The starting design is an antibody Fv that sits against helices and an adjoining loop of tetratricopeptide repeat domain 32, from Boreoeutheria. All structures and binding effects described here are computed predictions, not measurements.

Target sequence: MALRPGREGGESSAALATAQARFSRGEFAEARELYSAFIGQCARHGSKCSPEDLATAYNNRGQTKYFSVDFYEAMDDYTSAIEILPSFEVPYYNRGLIRYRLGKVVWFFTFLFFALLMD

Starting design: VH: QVQLQQSGPRLVRPSQTLSLTCAISGDSSSKHFRFESWIRQSPSRGLEWLGRTLKGSSEDNYYAVSVKSRITVNPDTSRNQFTLQLNSVTPEDTALYYCARERIPITTSKYSFYWGQGTLVTVSS VL: QSALTQPASVSGSPGQSITISCTGTSSDVLQYDDVSWYQQHPDKAPKVLLYDVSKRPSGVSSRFSGSKSGNTASLTISGLQAEDQADYHCSSDAGNGLLVFGGGTKLTVL

Modelled complex:
């Protein structure tokens, strides 16, 4: 079950285009830094980032963390995207996939532990 | 309602590490766009921002040039608390230290900015 | 020296309006609409009065207003009251994402 890439923003998202290009090339660390810089600019200067761009930045930073297996950190970013733009469906899906994967991992280790005890 | 409660030593010897903790209570809605800060105040220098971090961002950590080689802010982000560690202190680090939390409005959230009660830290032999 | 300059003191009588200035001393300061103002009574932590130049958080009286023109931001207190006697600080981005404070202004109500 694969996570989809980040949601494409509108054409007005020039600030995010470089980050998305890095992400598409699998350059997750670089994309992560660019998304974080965008988020920081939105917060620092009273500038008016659109809720759509900000939610996209959080979701896509979460994607960089997901592909780096930083699952709890990714879920925090998806949750932030949801809080900014509750009508944005992509981070709900992405967060749900992490919960499903974590559930399978817990089940696997529970099964292995039980199998080891049966010896 | 929302309260920031500071804890930590009030006397620190030169060359040691000053460590302060700020616990946030009474705020269940502070999940996004939150800056966590440490600020100090002295008669000679007035108010100084020491460090300012955006929760959930590894790149939006800002430290004052005068302390950036010695400071760590918010090393634990999993709790409703944040910390200051200032290494290699000297008597010039004697000051009243405040923690603060700022919430920046997006769409419907309200601006808020809360300060801790302050901790007077003396650096002396 | 602070990158933001404030007068050391101002005074006024009850009912008057007073203005406190906050001026950037370099081209890197006051480039954005991110000026905040704080009120500090003796032996107490500061409290935010204004953010983003002129916006008031909930619970702050409309007697406090703010503006910015060029490299100078201003806090105006109308209908001055005895409890307004305090120190007032401005804060803004120093051009690198870290905030700086002005030197502070002591307001005396006579």
């Amino acid at each position: 079950m694969a996570l989809r890439p980040g949601r494409e923003g509108g054409e007005s998202s020039a600030a995010l285009a470089t980050a998305q290009a890095r992400f598409s090339r699998g350059e997750f660390a670089e994309a992560r830094e660019l998304y974080s810089a965008f988020i920081g600019q939105c917060a620092r200067h009273g500038s008016k980032c659109s809720p759509e761009d900000l939610a996209t930045a959080y979701n896509n930073r979460g994607q960089t963390k997901y592909f780096s297996v930083d699952f709890y950190e990714a879920m925090d970013d998806y949750t932030s995207a949801i809080e900014i733009l509750p009508s944005f469906e992509v981070p709900y899906y992405n967060r749900g996939l992490i919960r499903y994967r974590l559930g399978k991992v817990v089940w696997f280790f529970t099964f292995l532990f039980f199998a080891l005890l049966m010896d | 309602q929302v309260q920031l409660q500071q804890s930590g030593p009030r006397l620190v010897r030169p060359s040691q590490t000053l460590s302060l903790t700020c616990a946030i209570s009474g705020d269940s809605s502070s999940k996004h766009f939150r800056f966590e800060s440490w600020i100090r105040q002295s008669p000679s220098r007035g108010l100084e921002w020491l460090g300012r971090t955006l929760k959930g961002s590894s790149e939006d950590n800002y430290y004052a040039v005068s302390v950036k080689s010695r400071i760590t802010v918010n090393p634990d982000t999993s709790r409703n608390q944040f910390t200051l560690q200032l290494n290699s202190v000297t008597p010039e680090d004697t000051a009243l230290y405040y923690c603060a939390r700022e919430r920046i409005p997006i769409t419907t959230s309200k601006y808020s900015f809360y300060w801790g009660q302050g901790t007077l830290v003396t650096v002396s032999s | 020296q602070s990158a933001l300059t404030q007068p050391a003191s101002v005074s006024g009588s009850p009912g008057q309006s007073i203005t406190i200035s906050c001026t950037g001393t370099s081209s890197d300061v006051l480039q954005y609409d991110d000026v905040s103002w704080y009120q500090q009574h003796p032996d107490k932590a500061p409290k935010v009065l204004l953010y983003d130049v002129s916006k008031r958080p909930s619970g702050v009286s409309s007697r406090f207003s703010g503006s910015k023109s060029g490299n100078t931001a201003s806090l105006t207190i109308s209908g001055l009251q005895a409890e307004d006697q305090a120190d007032y600080h401005c804060s803004s981005d120093a051009g690198n994402g870290l905030l700086v404070f002005g030197g502070g202004t002591k307001l005396t109500v006579l």

Numbering is sequential along each chain, and binder residues are marked heavy or light. Heavy Phe33 in CDR-H1 lies against target Cys42, Ala43, Leu54 and Tyr58, while heavy Ile106 in CDR-H3 meets target Leu54 and Ile84. In CDR-H2, heavy Glu59 hydrogen-bonds to target Ser36 and heavy Asp60 pairs with target Arg44. Light Tyr32 rests on target His45. Each mutant is compared with its parent, the best design so far.

What happens when heavy Lys31Gly and Thr107Gly are combined with light Ala94Leu and Leu99Glu?

Prediction: The mutant scores about level with the parent, which is retained. The pose shifts, and glycine gives up most of the packing between heavy Lys31 and target Glu83. The other new residues make no consistent contact. Individual effects may be small or may cancel.

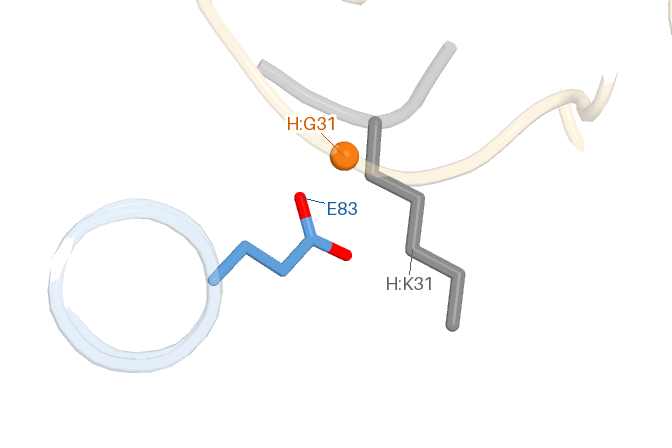
Heavy Lys31Gly near target Glu83, with the old binder overlaid on the new pose, the old side chain gray, the new residue orange and the target blue. Dashes in these pictures mark polar contacts in a single prediction; the text counts only contacts that most of the models share.

How does light Asp33Met fare in CDR-L1?

Prediction: It scores below the parent. The aspartate only grazes target His45, and the mutant cannot be placed reliably, so the contacts do not explain the loss.

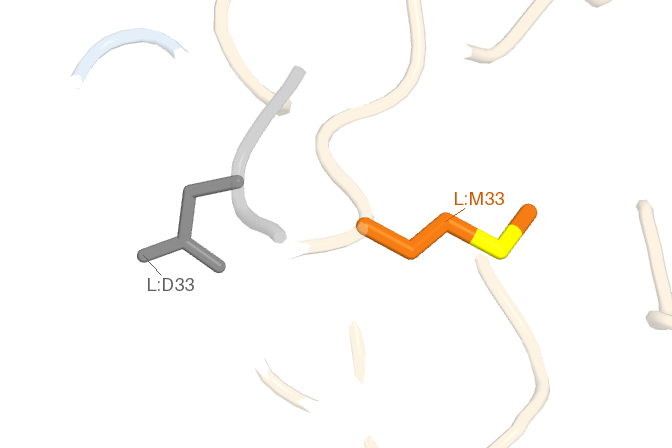
Light Asp33Met, with the mutant overlaid on the parent's pose.

What does heavy Phe33Arg do in CDR-H1?

Prediction: The edit is predicted to impair binding. The phenylalanine covers the largely nonpolar patch of target Cys42, Ala43, Leu54 and Tyr58. The mutant's pose is uncertain, but burying a charge on such a surface is probably costly.

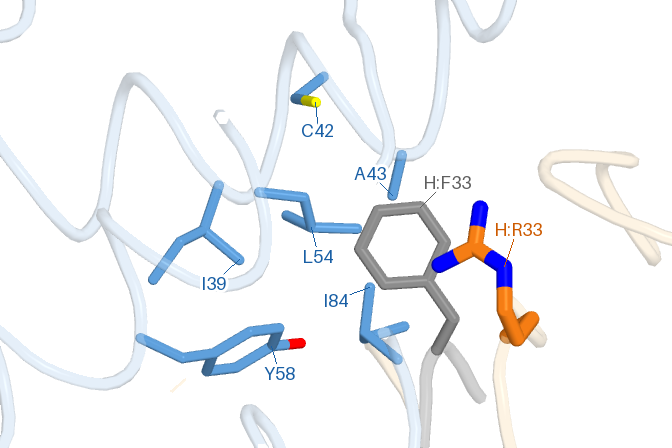
Heavy Phe33Arg with target Cys42, Ala43, Leu54 and Tyr58.

And heavy Ile106Ser in CDR-H3?

Prediction: This mutant scores far below the parent. Isoleucine lies against target Leu54 and Ile84, and with serine no dependable pose emerges. A small polar side chain presumably cannot cover those hydrophobic residues.

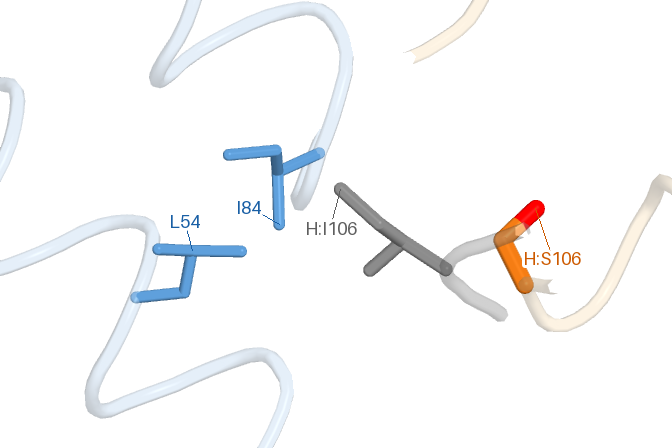
Heavy Ile106Ser with target Leu54 and Ile84.

What comes of heavy Arg52Asp, Ser58Glu and Ile104Asp together with light Asp34Tyr?

Prediction: Binding is predicted to be about unchanged, and the parent stays. In a shifted pose, heavy Asp52 forms a salt bridge with target Arg44, and light Tyr34 lies against target Arg44 and His45. The other new residues find no stable partner, while heavy Phe33 loses target Ala43, Leu54 and Tyr58. The lost packing may offset the gains.

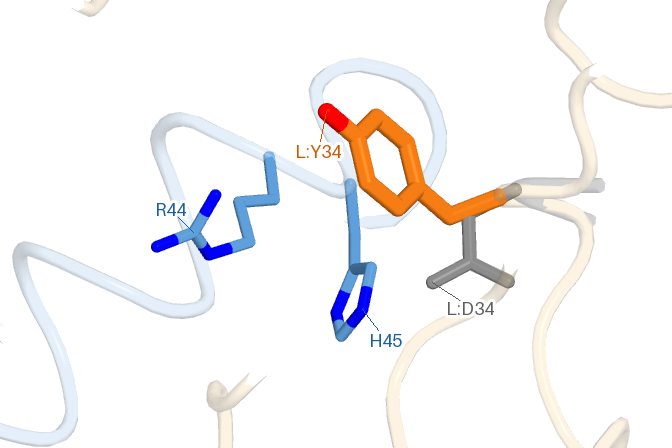
Light Asp34Tyr with target Arg44 and His45, the old binder overlaid on the new pose.

How does light Asp93Tyr in CDR-L3 compare?

Prediction: It scores below the parent. The aspartate sits at the edge of target Arg44 and His45, and the mutant has no trustworthy placement. Either the added bulk or the loss of a negative charge near the arginine could be responsible.

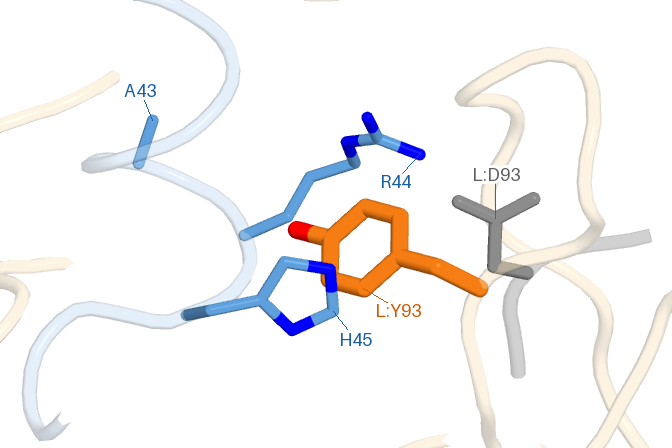
Light Asp93Tyr with target Ala43, Arg44 and His45.

What does shortening an acid, heavy Glu59Asp, do in CDR-H2?

Prediction: It is predicted to improve binding, and the mutant becomes the parent. The glutamate bonds to target Ser36 but presses against the like charge of target Glu33. Aspartate instead forms salt bridges with target Arg32 and Lys65 and leans on target Arg61. These basic partners appear to outweigh repulsion from nearby target Glu73 and Asp77.

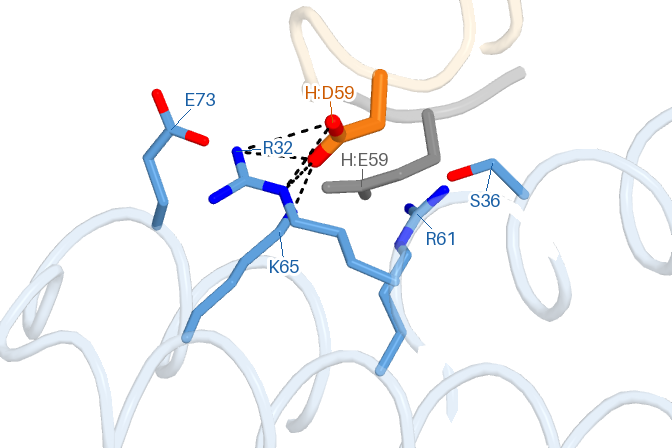
Heavy Glu59Asp with target Arg32, Ser36, Arg61, Lys65 and Glu73, the old binder overlaid on the new pose.

What about light Leu99Glu alone, in CDR-L3?

Prediction: The mutant scores below the parent. In this parent the leucine rests against target Arg44, and glutamate turns that contact into a salt bridge. An ion pair need not repay the cost of stripping water from its charges, which may be the difficulty in this setting.

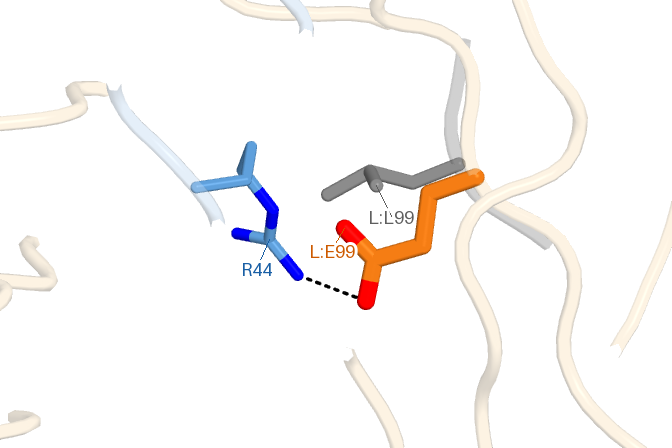
Light Leu99Glu with target Arg44.

And heavy Thr107Gly alone, in CDR-H3?

Prediction: It scores above the parent and is carried forward. Threonine merely brushes target Ile84, as glycine does target Pro51, but neighboring heavy Ile106 gains packing against target Cys49. Glycine's small size and flexible backbone may let CDR-H3 settle closer to the target loop.

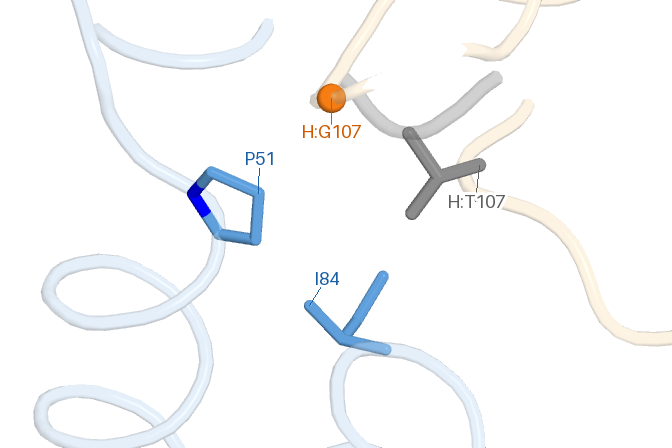
Heavy Thr107Gly with target Pro51 and Ile84.

What follows from heavy Ser29Val, Ile104Asn and Phe113Val plus light Leu99Glu?

Prediction: Together they are predicted to improve binding, and all pass into the new parent. In CDR-H3, heavy Asn104 hydrogen-bonds to the backbone of target Ala43, where isoleucine only packed. Light Leu99 has no consistent contact in the outgoing parent, whereas glutamate forms a salt bridge with target Arg44. Neither valine engages the target.

The pose also moves, bringing heavy Ser57 and Ser58 into hydrogen bonds with target Asp77 and Glu73, respectively, while light Asp93 loses its salt bridge to target Arg44. No single edit can take the credit. Light Leu99Glu, unfavorable alone in an earlier parent, is at least accommodated here.

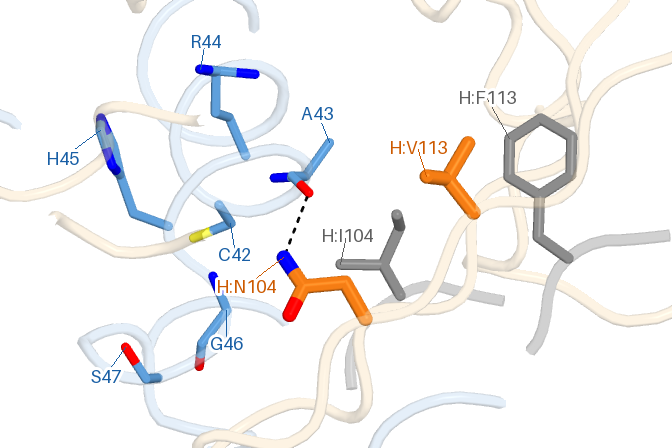
Heavy Ile104Asn and Phe113Val with target Cys42 through Ser47.

How does heavy Phe33Ile, which keeps the position hydrophobic, fare?

Prediction: It scores far below the parent. The ring now spans target Ala43, Leu54 and Ile84, and isoleucine reaches only the last of these. Heavy Ser57 also loses its bonds to target Arg61 and Lys65, suggesting that the ring helps seat the wider interface.

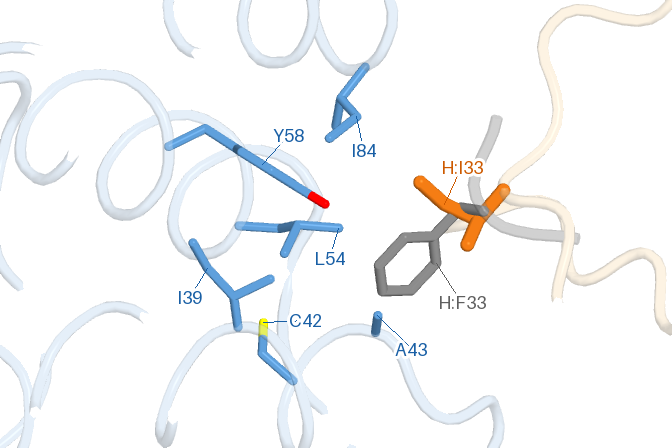
Heavy Phe33Ile with target Ala43, Leu54, Tyr58 and Ile84.

What is the effect of heavy Arg52Val in CDR-H2?

Prediction: The edit is predicted to impair binding severely. Valine removes a like charge beside target Arg44 and packs against that residue. However, light Asp34 loses its salt bridge to target Arg44, and heavy Gly107 its backbone bond to target Cys49. The binder's arginine may help organize this pose, although its replacement by aspartate was tolerated among other edits in the starting design.

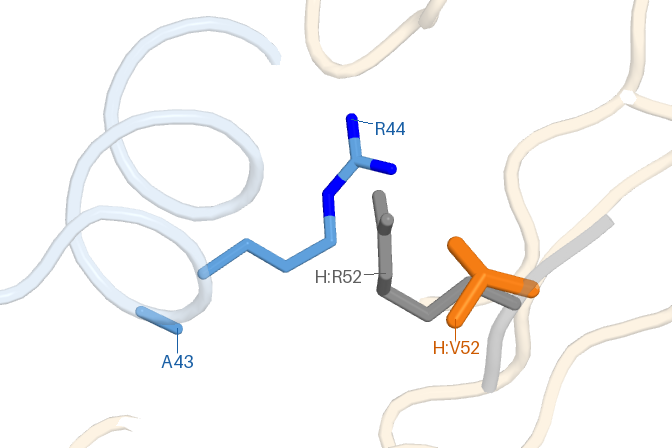
Heavy Arg52Val with target Ala43 and Arg44.

What about exchanging isomers with heavy Ile106Leu?

Prediction: The mutant scores far below the parent. Isoleucine fits against target Ser50, Pro51 and Leu54. Leucine keeps target Pro51 and Leu54 and adds target Gly46 and Ile84, but the backbone bond between heavy Gly107 and target Cys49 disappears. Moving the side chain's branch point seems to disturb how the loops meet.

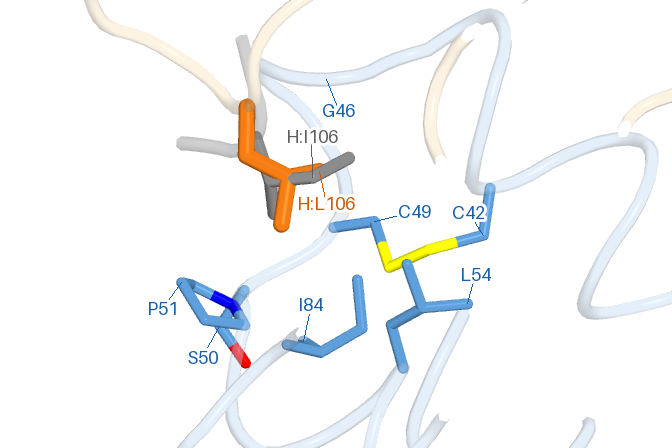
Heavy Ile106Leu with target Gly46, Cys49, Ser50, Pro51, Leu54 and Ile84.

How does light Ser91Glu in CDR-L3 turn out?

Prediction: It is predicted to impair binding greatly. Serine hydrogen-bonds to target Arg44, and glutamate substitutes a salt bridge. Meanwhile heavy Gly107 loses its backbone bonds to target Gly46 and Cys49. With light Asp34 and Glu99 already paired to that arginine, another acid may add little and crowd the site.

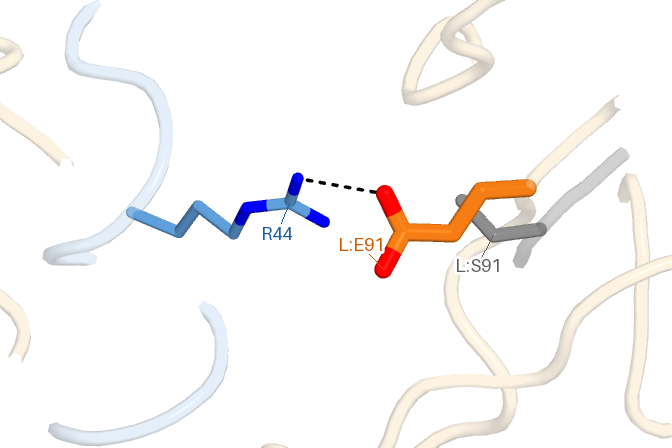
Light Ser91Glu with target Arg44.

What does an added methyl group, heavy Ser57Thr, do in CDR-H2?

Prediction: This mutant scores below the parent. Serine hydrogen-bonds to target Arg61, Lys65 and Asp77. Threonine keeps the basic partners and touches target Glu73 and Asp76, but drops the bond to target Asp77. The backbone bond from heavy Ser58 to target Glu73 also goes, so the methyl probably strains a close polar fit.

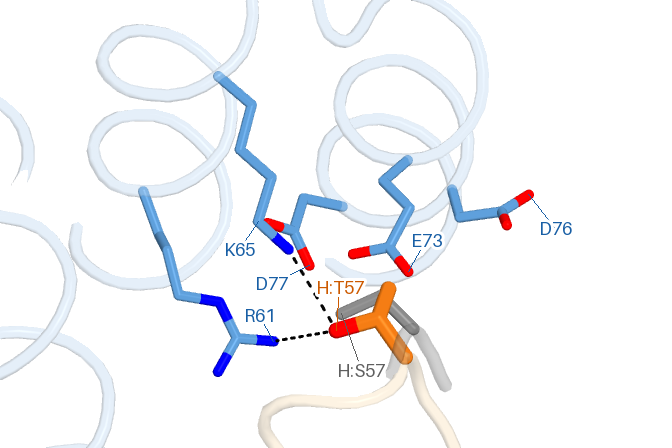
Heavy Ser57Thr with target Arg61, Lys65, Glu73, Asp76 and Asp77.

Where does heavy Phe33Val land?

Prediction: It scores far below the parent. Valine only skims target Ala43 and Ile84 and misses target Leu54, while heavy Ser57 loses its bonds to target Arg61, Lys65 and Asp77. As with isoleucine, hydrophobicity without the ring's reach appears insufficient.

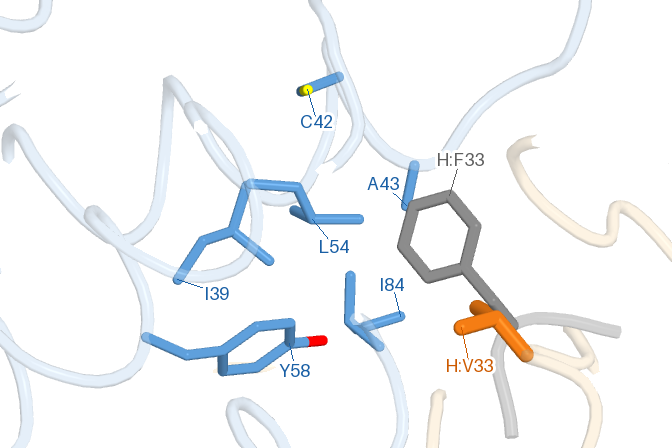
Heavy Phe33Val with target Ala43, Leu54, Tyr58 and Ile84.

What happens with heavy Ser57Pro, Asp59Gly, Asp60Tyr and Gly107Arg together?

Prediction: The combination is predicted to impair binding sharply, and no reliable pose results. It removes the hydroxyl of heavy Ser57 and the acids that pair with target Arg32, Arg61 and Lys65. It also adds bulk where heavy Gly107 bonds to the target backbone. Any of these could contribute.

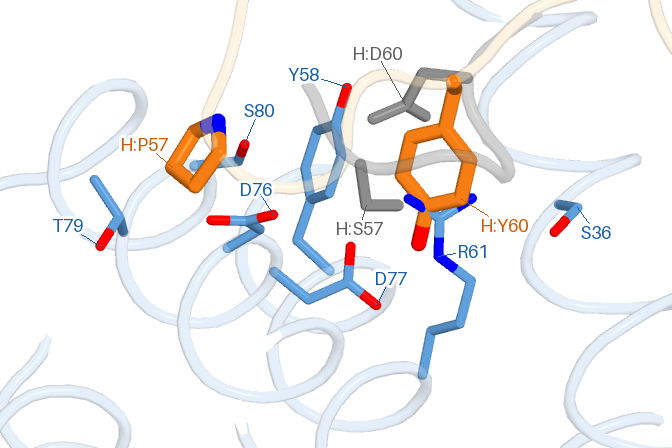
Heavy Ser57Pro and Asp60Tyr with target Ser36, Tyr58, Arg61 and Asp77, the mutant overlaid on the parent's pose.

The best design overall carries heavy Ser29Val, Glu59Asp, Ile104Asn, Thr107Gly and Phe113Val with light Leu99Glu. It scores far above the start, and its interface is predicted with confidence.

Final design: VH: QVQLQQSGPRLVRPSQTLSLTCAISGDSVSKHFRFESWIRQSPSRGLEWLGRTLKGSSDDNYYAVSVKSRITVNPDTSRNQFTLQLNSVTPEDTALYYCARERNPIGTSKYSVYWGQGTLVTVSS VL: QSALTQPASVSGSPGQSITISCTGTSSDVLQYDDVSWYQQHPDKAPKVLLYDVSKRPSGVSSRFSGSKSGNTASLTISGLQAEDQADYHCSSDAGNGLEVFGGGTKLTVL

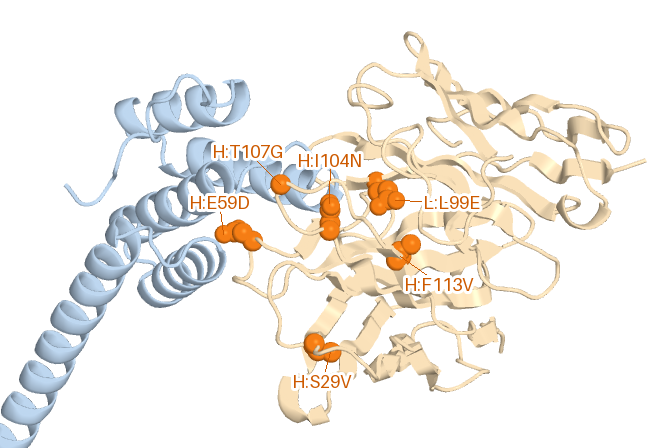
The whole final complex, with the target pale blue, the binder pale orange and side chains that differ from the start as orange spheres.

Against this target, the predictions favor closely fitted hydrophobic residues around target Leu54: an aromatic ring at heavy 33 and isoleucine at heavy 106. Beside them, they favor glycine at heavy 107, whose backbone bonds to target Gly46 and Cys49. Short polar side chains suit the charged face of target Arg32, Arg61, Lys65 and Asp77, with serine at heavy 57 and aspartate at heavy 59 supported by heavy Asp60. Around target Arg44, the preferred arrangement combines light Asp34, Ser91 and Glu99 and keeps heavy Arg52.

The predictions disfavor smaller or charged replacements for heavy Phe33, reshaping heavy Ile106 and enlarging heavy Ser57. They also caution against adding a salt bridge or removing a like charge at target Arg44 without checking that the surrounding packing and backbone bonds survive.